The target is a phage head morphogenesis domain-containing protein from Candidatus Jettenia sp. AMX1, and the sequence used here may be just one domain of it.

Target sequence: MADKEHKKYIQKLYKFFMENKDDRPYWQWIAIVDPSTCTQCKVLDGKVFYYNDPIWQKHLPPIHKGCRCRFRAYDHEDIKEKRLCVSKGEHYV

The binder is a nanobody, numbered sequentially along its chain rather than by an antibody scheme.

Starting binder: QVQLVESGGGLVQAGGSLRLSCAASGFTGPILNVYWYRQAPGKEREWVAAIDWFGGSTRYADSVKGRFTISRDNAKNTVYLQMNSLKPEDTAVYYCNVEAYGRGGREESYWGQGTQVTVSA

Modelled complex:
């Protein structure tokens, strides 16, 4: 039940972010990190990928039962100011 | 325009129950989290309960755990706080606080005007 609702929410969020991709094309993986969080979510937490990276097509949250992951959108100036590195999803999946 | 309307407050005797509502409208993007806070006269605002919109997870402050229940109705875009076994120390103005994705996918925070709950001995 909760996983189905989470999936619907993330699909809506993905569509919303895609509508804004020209302005905010850098998407950051955000995990709720606690002892129950799977290893993959912990590794992805905080990583930034370009909006069209295959990871967003292949591994959209939820990626496991009980997943609570989401994502956050940034523009180029945000990336510079926060000194974030843009990663390649292929290195993590 | 974003609007948050709290309702359901009032005067109740100790041991009684109230159900607060927070009706949300006018959001540009998906709602992320909803919180209830309360503030008693002369005290700092304190967190009471939370519900995430995407996973349905609930959390409570120790002082209300077992007595209060937060819930949501996604069709009505409304969050509730069921308050049972009320005590005089629960007397406060109760506020809903909503985190949502706004323009450009930015996370934004909004507050309601508050609803008064008074619990008499």
């Amino acid at each position: 039940m909760a996983d189905k609702e989470h999936k619907k929410y993330i699909q809506k969020l993905y569509k919303f972010f895609m509508e804004n991709k020209d302005d905010r094309p850098y998407w950051q993986w955000i995990a709720i990190v606690d002892p129950s969080t799977c290893t993959q979510c912990k590794v992805l937490d905080g990583k930034v990928f370009y909006y069209n990276d295959p990871i967003w097509q292949k591994h959209l949250p939820p990626i496991h039962k009980g997943c609570r992951c989401r994502f956050r959108a940034y523009d180029h100036e945000d990336i510079k100011e926060k000194r974030l590195c843009v990663s390649k999803g292929e290195h993590y999946v | 325009q974003v609007q948050l309307v709290e309702s359901g407050g009032g005067l109740v005797q100790a041991g009684g129950s109230l159900r607060l509502s927070c009706a949300a409208s006018g959001f540009t993007g998906p709602i992320l989290n909803v919180y209830w806070y309360r503030q008693a006269p002369g005290k700092e605002r304190e967190w009471v309960a939370a519900i995430d919109w995407f996973g349905g997870s609930t959390r409570y402050a120790d002082s209300v755990k077992g007595r209060f229940t937060i819930s949501r109705d996604n069709a009505k875009n409304t969050v509730y706080l069921q308050m049972n076994s009320l005590k005089p120390e629960d007397t406060a103005v109760y506020y809903c606080n909503v985190e949502a994705y706004g323009r450009g996918g930015r996370e934004e925070s909004y507050w309601g005007q508050g609803t008064q709950v008074t619990v008499s001995a």

The site combines a helical face of the target, carrying Y9, L13, F16 and F17, with a basic patch of R24, R68, R70 and R72. The binder's CDR1 lies along the helix, CDR2 sits near the target's Y9, and CDR3 reaches both the helix and the arginines. All structures and binding outcomes here are computed, not measured in the lab. Each mutant edits the running best, initially the starting binder, and is compared with it.

## Mutant 1: I31Y+G104N

I31Y+G104N is predicted to bind more loosely than the running best. Binder positions 31 (CDR1) and 104 (CDR3) keep their backbone hydrogen bonds to the target's Y9 and R24, respectively, and the asparagine adds packing on R24. The binder's R106 gains a salt bridge to the target's D78, while its T28 leaves the target's F16. These mixed changes do not clearly explain the loss.

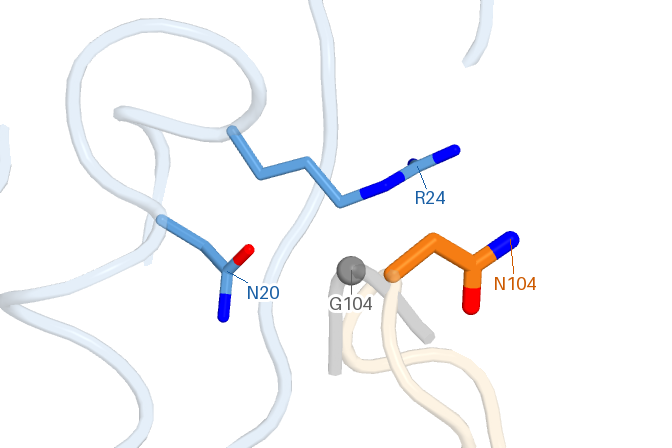
G104N near the target's N20 and R24, with the old side chain gray, the new one orange and target residues blue. Each close-up shows one of several predicted models, with close polar atoms joined by dashes; a bond that most other predictions lack is treated as absent in the text.

## Mutant 2: L32R+G104D

The prediction for L32R+G104D is a large affinity loss, with no reliable pose. The binder's L32, in CDR1, packs on the target's R70, so an arginine here may repel its neighbor. Aspartate also restricts the flexible glycine position beside the target's R24. Either edit could be responsible.

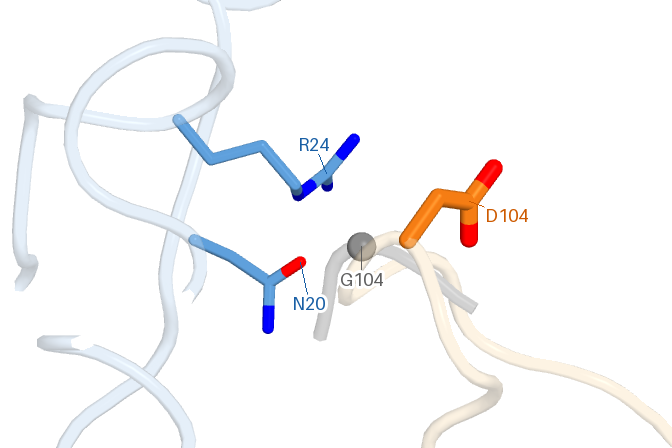
G104D near the target's N20 and R24.

## Mutant 3: E107D

E107D seems to diminish predicted affinity sharply, and the model cannot place the binder with confidence. The original CDR3 glutamate forms salt bridges with the target's R70 and R72 and packs on R72. Aspartate has the same charge but is one methylene shorter, which suggests that reach matters here.

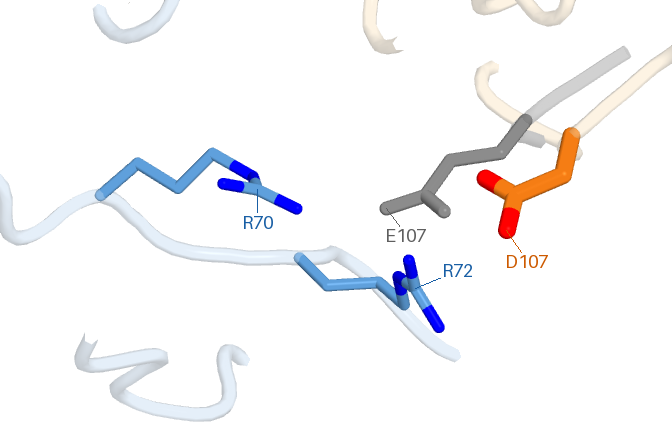
E107D near the target's R70 and R72.

## Mutant 4: G102R+G104K

G102R+G104K is expected to make the binder bind much worse, and its pose is uncertain. In the running best, G102 grazes the target's F16 and G104 bonds through its backbone to the target's R24. Replacing both CDR3 glycines with long, positive side chains may crowd the loop or alter its shape.

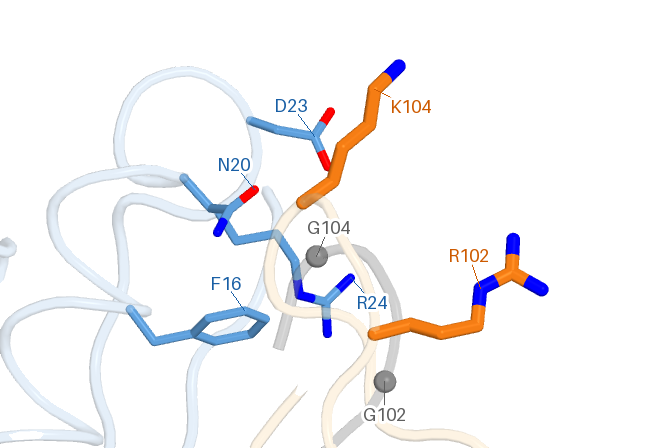
G104K and G102R near the target's F16, N20, D23 and R24.

## Mutant 5: G55E+R106Y

Modelled binding after G55E+R106Y is far weaker, with no dependable pose. The binder's G55, in CDR2, has no stable contact, while R106, in CDR3, packs on the target's R24 despite their like charges. Removing that repulsion looks helpful on paper, but any benefit is outweighed in this pair.

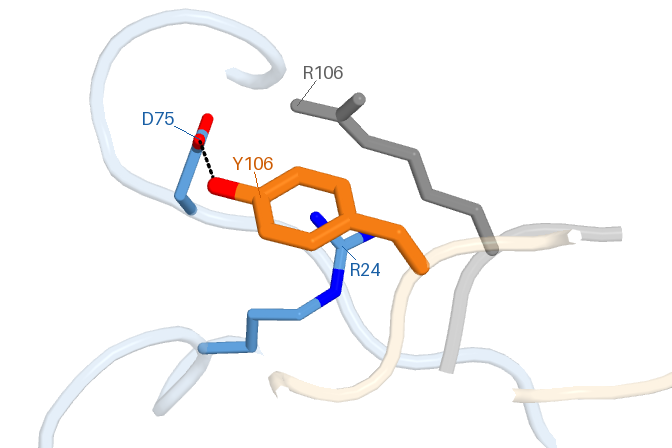
R106Y near the target's R24 and D75.

## Mutant 6: G29S

G29S is predicted to give much looser binding, and no convincing pose emerges. This CDR1 glycine only brushes the target's F16, so contacts explain little. The loop may need a backbone shape that glycine adopts more easily than other residues.

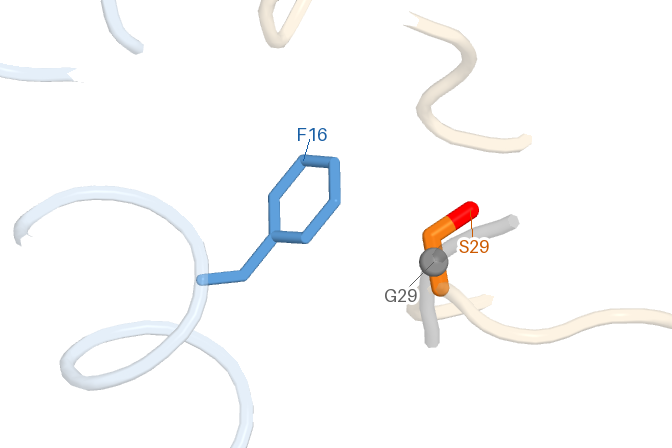
G29S near the target's F16.

## Mutant 7: E99R+G105A

The prediction for E99R+G105A is an affinity gain, and this mutant becomes the running best. Both edits lie in CDR3. The binder's G105 only skims the target's F16 and F17, whereas alanine packs its methyl group on both rings. E99 has no stable contact, and arginine brings like charge near the target's R70 and R72. The hydrophobic packing is the easier explanation, but neither edit is tested alone.

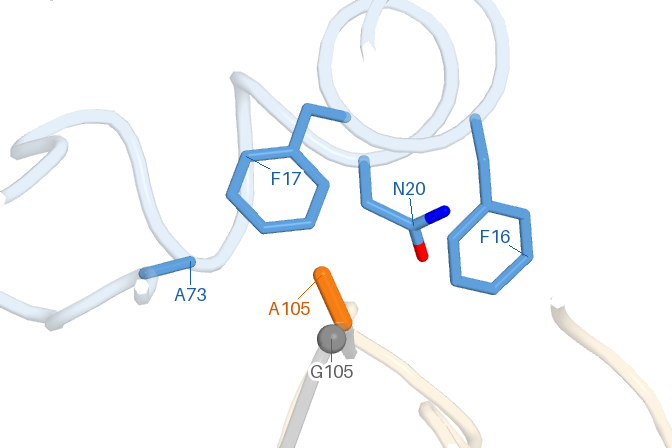
G105A near the target's F16, F17, N20 and A73.

## Mutant 8: F54I+R99E+R106Y

F54I+R99E+R106Y seems to diminish predicted affinity, so the running best stands. In CDR2, isoleucine keeps the phenylalanine's packing on the target's H6, Y9 and R68 and adds R70. In CDR3, both like-charge pairings disappear, and the tyrosine packs on and hydrogen bonds to the target's R24. These changes look favorable and leave the loss unexplained.

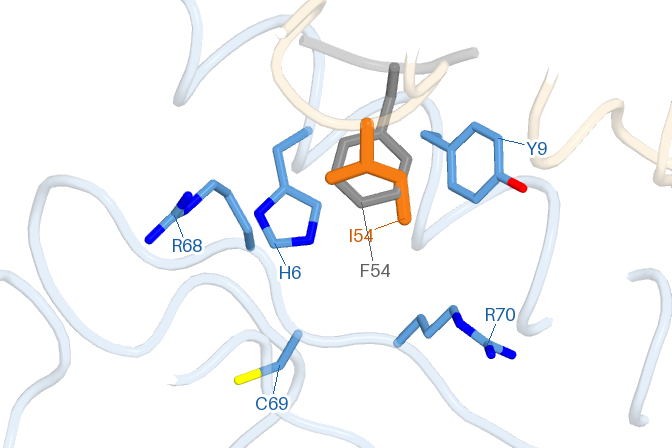
F54I near the target's H6, Y9, R68, C69 and R70.

## Mutant 9: T28W+G104R

T28W+G104R is expected to make the binder bind about as well as before, and it is not carried forward. In CDR1, tryptophan packs on the target's F16, just as threonine does. At binder position 104, arginine gains packing and a salt bridge with the target's D23, keeping the backbone bond to R24 but losing one to N20. The gains and losses may cancel.

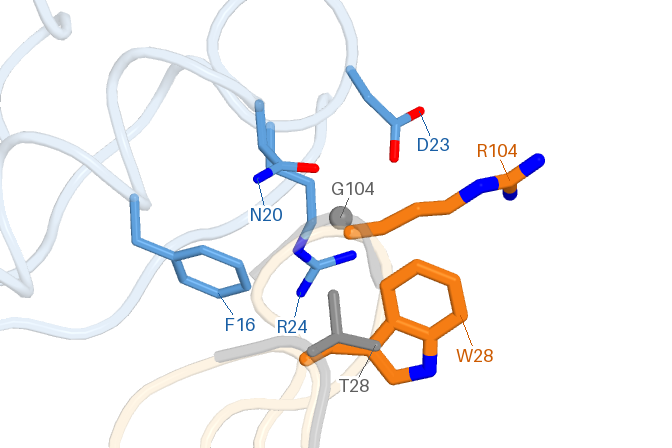
G104R and T28W near the target's F16, N20, D23 and R24.

## Mutant 10: T28L+F54E+G102D

Modelled binding after T28L+F54E+G102D is far weaker. Leucine at binder position 28 nearly loses the target's F16, and aspartate at 102 only grazes it, as glycine does. Glutamate at 54 hydrogen bonds to the target's H6 but gives up packing on R68, and the binder's G104 loses its bond to the target's N20. Placing acids beside aromatic rings may be costly, since charges prefer water.

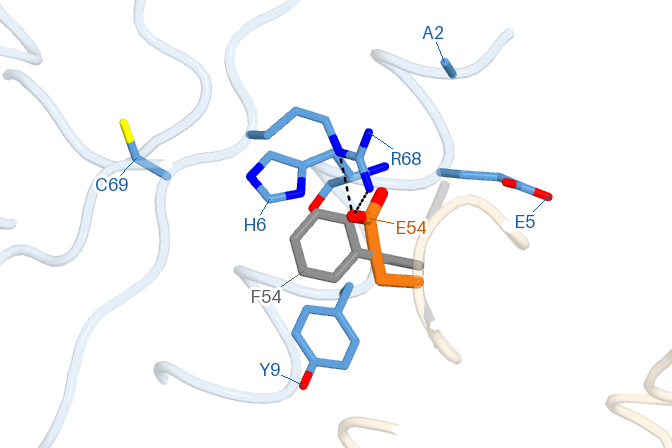
F54E near the target's E5, H6, Y9 and R68.

## Mutant 11: G29R+I31M+Y101G

G29R+I31M+Y101G is predicted to bind much more loosely, without a trustworthy pose. The binder's Y101, in CDR3, packs on the target's L13, F16 and F17 and hydrogen bonds to R70 and the F71 backbone. Glycine cannot replace that side chain. However, the mutant also changes CDR1, including the sensitive G29, so the blame cannot be assigned.

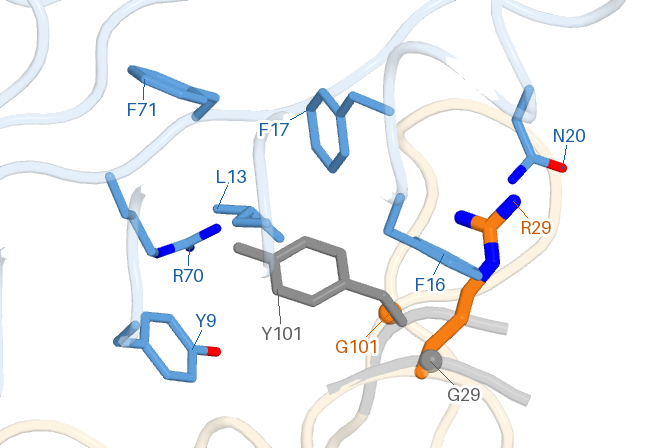
Y101G and G29R near the target's Y9, L13, F16, F17, R70 and F71, with the mutant laid onto the earlier design's pose.

## Mutant 12: T28W+I31L+G104R

The prediction for T28W+I31L+G104R is an affinity gain, making it the running best. It differs from mutant 9 only by I31L, so that edit tips the balance in this setting. Yet leucine makes no stable contact and loses the backbone bond to the target's Y9.

It probably lets CDR1 settle differently. The binder's W28 now spreads across the target's Y9, K12, L13 and F16, largely replacing the binder's P30. In CDR2, W53 gains the target's M1, I32 and C69, while R104 in CDR3 pairs with the target's D23.

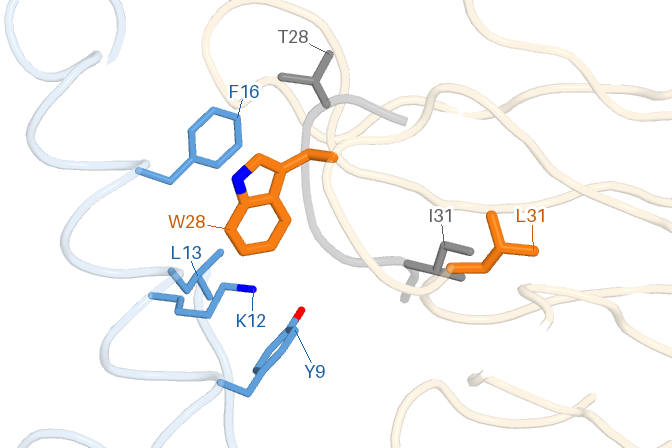
T28W and I31L near the target's Y9, K12, L13 and F16, with the old binder laid onto the new pose.

## Mutant 13: F54W+A105L

F54W+A105L seems to diminish predicted affinity greatly. Tryptophan at binder position 54 keeps the target's H6 and R68 but loses M1. Leucine at 105 packs on the target's F16, F17 and N20, just as alanine does. The binder's W28 also loses the target's Y9, and Y101 loses F16, suggesting that the extra bulk displaces other side chains.

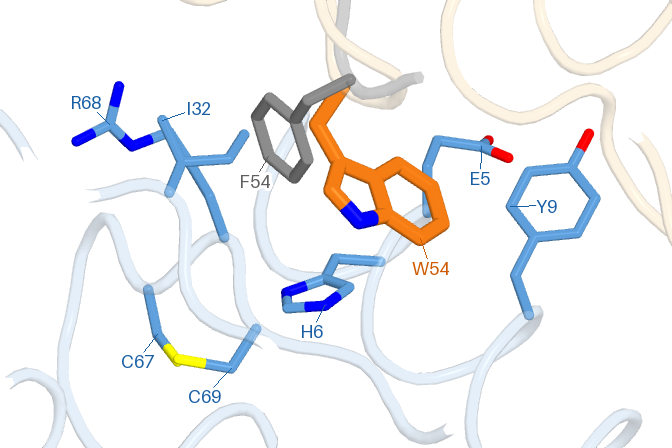
F54W near the target's H6, Y9, I32 and R68.

## Mutant 14: L32I+R104G+A105G

L32I+R104G+A105G is expected to make the binder bind much worse. Isoleucine keeps the leucine's packing on the target's R70. The CDR3 glycines restore backbone bonds to the target's N20 and R24 but surrender the D23 salt bridge and close packing on F16 and F17. The binder's W28 also retreats from the target's Y9, K12 and L13. The recovered bonds apparently cannot replace these side-chain contacts.

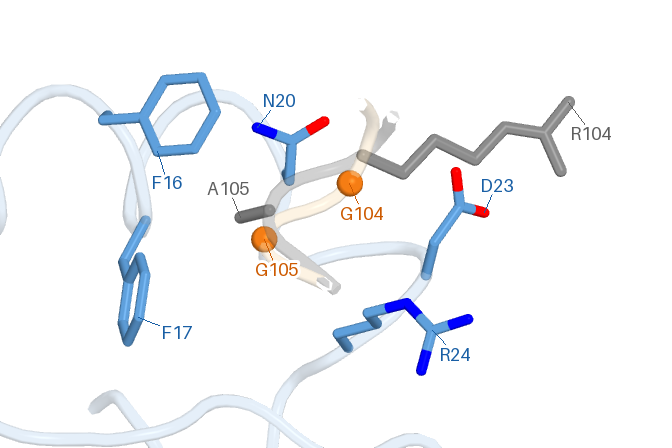
A105G and R104G near the target's F16, F17, N20, D23 and R24.

## Mutant 15: P30G

Modelled binding after P30G is stronger, and this becomes the running best. The CDR1 proline packs on the target's Y9, whereas glycine has no stable contact. The neighboring G29 now forms a backbone hydrogen bond to that tyrosine, although the binder's W28, W53 and Y101 each shed some packing. Removing proline's rigid ring may let the loop fit the helix more comfortably.

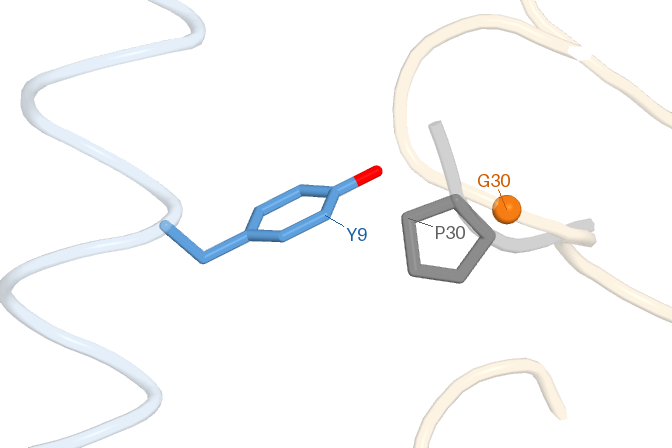
P30G near the target's Y9.

## Mutant 16: F54I

F54I is predicted to give roughly equivalent binding, so the running best stays. Isoleucine keeps the target's H6 and R68 but loses M1, and the binder's R106 gains a salt bridge to the target's D78. An aromatic ring therefore seems optional here. This hints that mutant 8 suffers from its other edits, although its background differs.

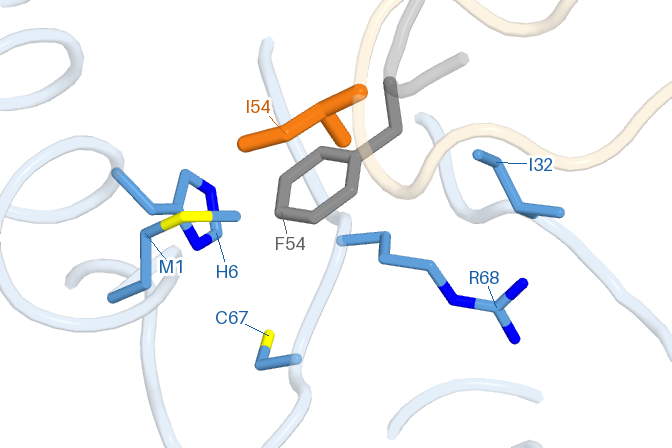
F54I near the target's M1, H6, I32, C67 and R68.

## Mutant 17: W28R+R104D

The prediction for W28R+R104D is an affinity loss. Arginine at binder position 28 keeps the target's F16 and forms a salt bridge with E19, but loses K12 and L13. Aspartate at 104 cannot pair with the target's acidic D23, and CDR2 also loses its packing on the target's I32. The new salt bridge appears to be poor compensation.

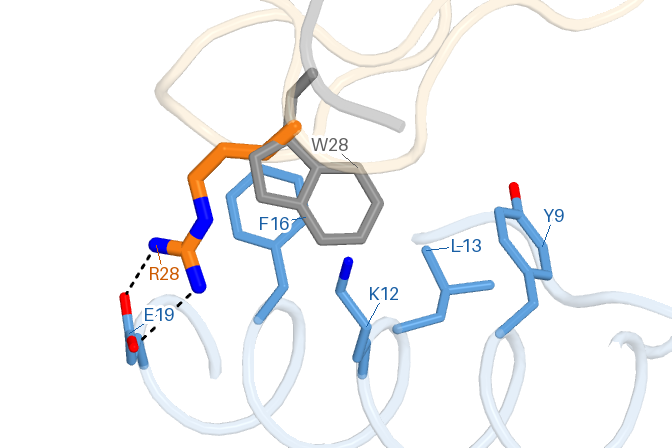
W28R near the target's Y9, K12, L13, F16 and E19.

## Mutant 18: L32M+D52G+R104K

L32M+D52G+R104K seems to diminish predicted affinity sharply. Methionine keeps the leucine's packing on the target's R70, but lysine, despite its positive charge, loses the salt bridge to the target's D23. In CDR2, glycine gives up the aspartate's packing on the target's I32, and the binder's W53 loses both I32 and its bond to the R68 backbone. With several supports gone together, no single edit can be blamed.

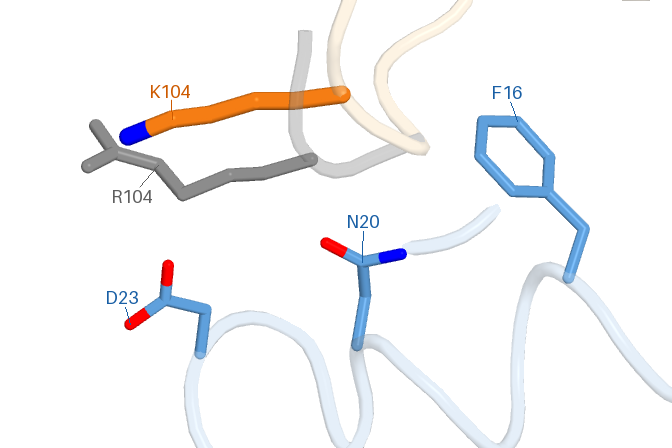
R104K near the target's F16, N20 and D23.

## What the predictions favor

The best design overall is mutant 15, carrying T28W+P30G+I31L+E99R+G104R+G105A. It has a confidently modelled interface and is predicted to bind far better than the start.

Final binder: QVQLVESGGGLVQAGGSLRLSCAASGFWGGLLNVYWYRQAPGKEREWVAAIDWFGGSTRYADSVKGRFTISRDNAKNTVYLQMNSLKPEDTAVYYCNVRAYGRRAREESYWGQGTQVTVSA

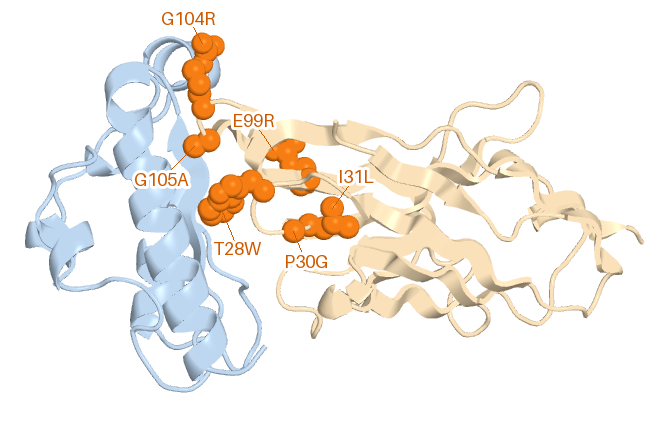
The final complex, with the target pale blue, the binder pale orange and the side chains that differ from the start as orange spheres.

Against the target's helix, the predictions favor a broad aromatic side chain at binder position 28, supported by glycines at 29 and 30 and leucine at 31. The target's F17 is covered by the binder's Y101 and a small hydrophobic residue, alanine, at 105. In CDR2, D52 and W53 meet the target's I32, with W53 also spanning H6, Y9, R68 and R70. Position 54 accepts either phenylalanine or isoleucine.

Among the charged contacts, the predictions favor a full-length glutamate at binder position 107 for the target's R70 and R72, and arginine at 104 for its D23. The binder's R99 and R106 remain despite nearby like charges, and no mutant replacing them does better.

The clearest things to avoid are shortening the binder's E107 and replacing its G29. Removing Y101 or D52, adding charge at 32, 54 or 102, and adding bulk at 54 or 105 also look unfavorable in the predictions, though each is seen only alongside other edits.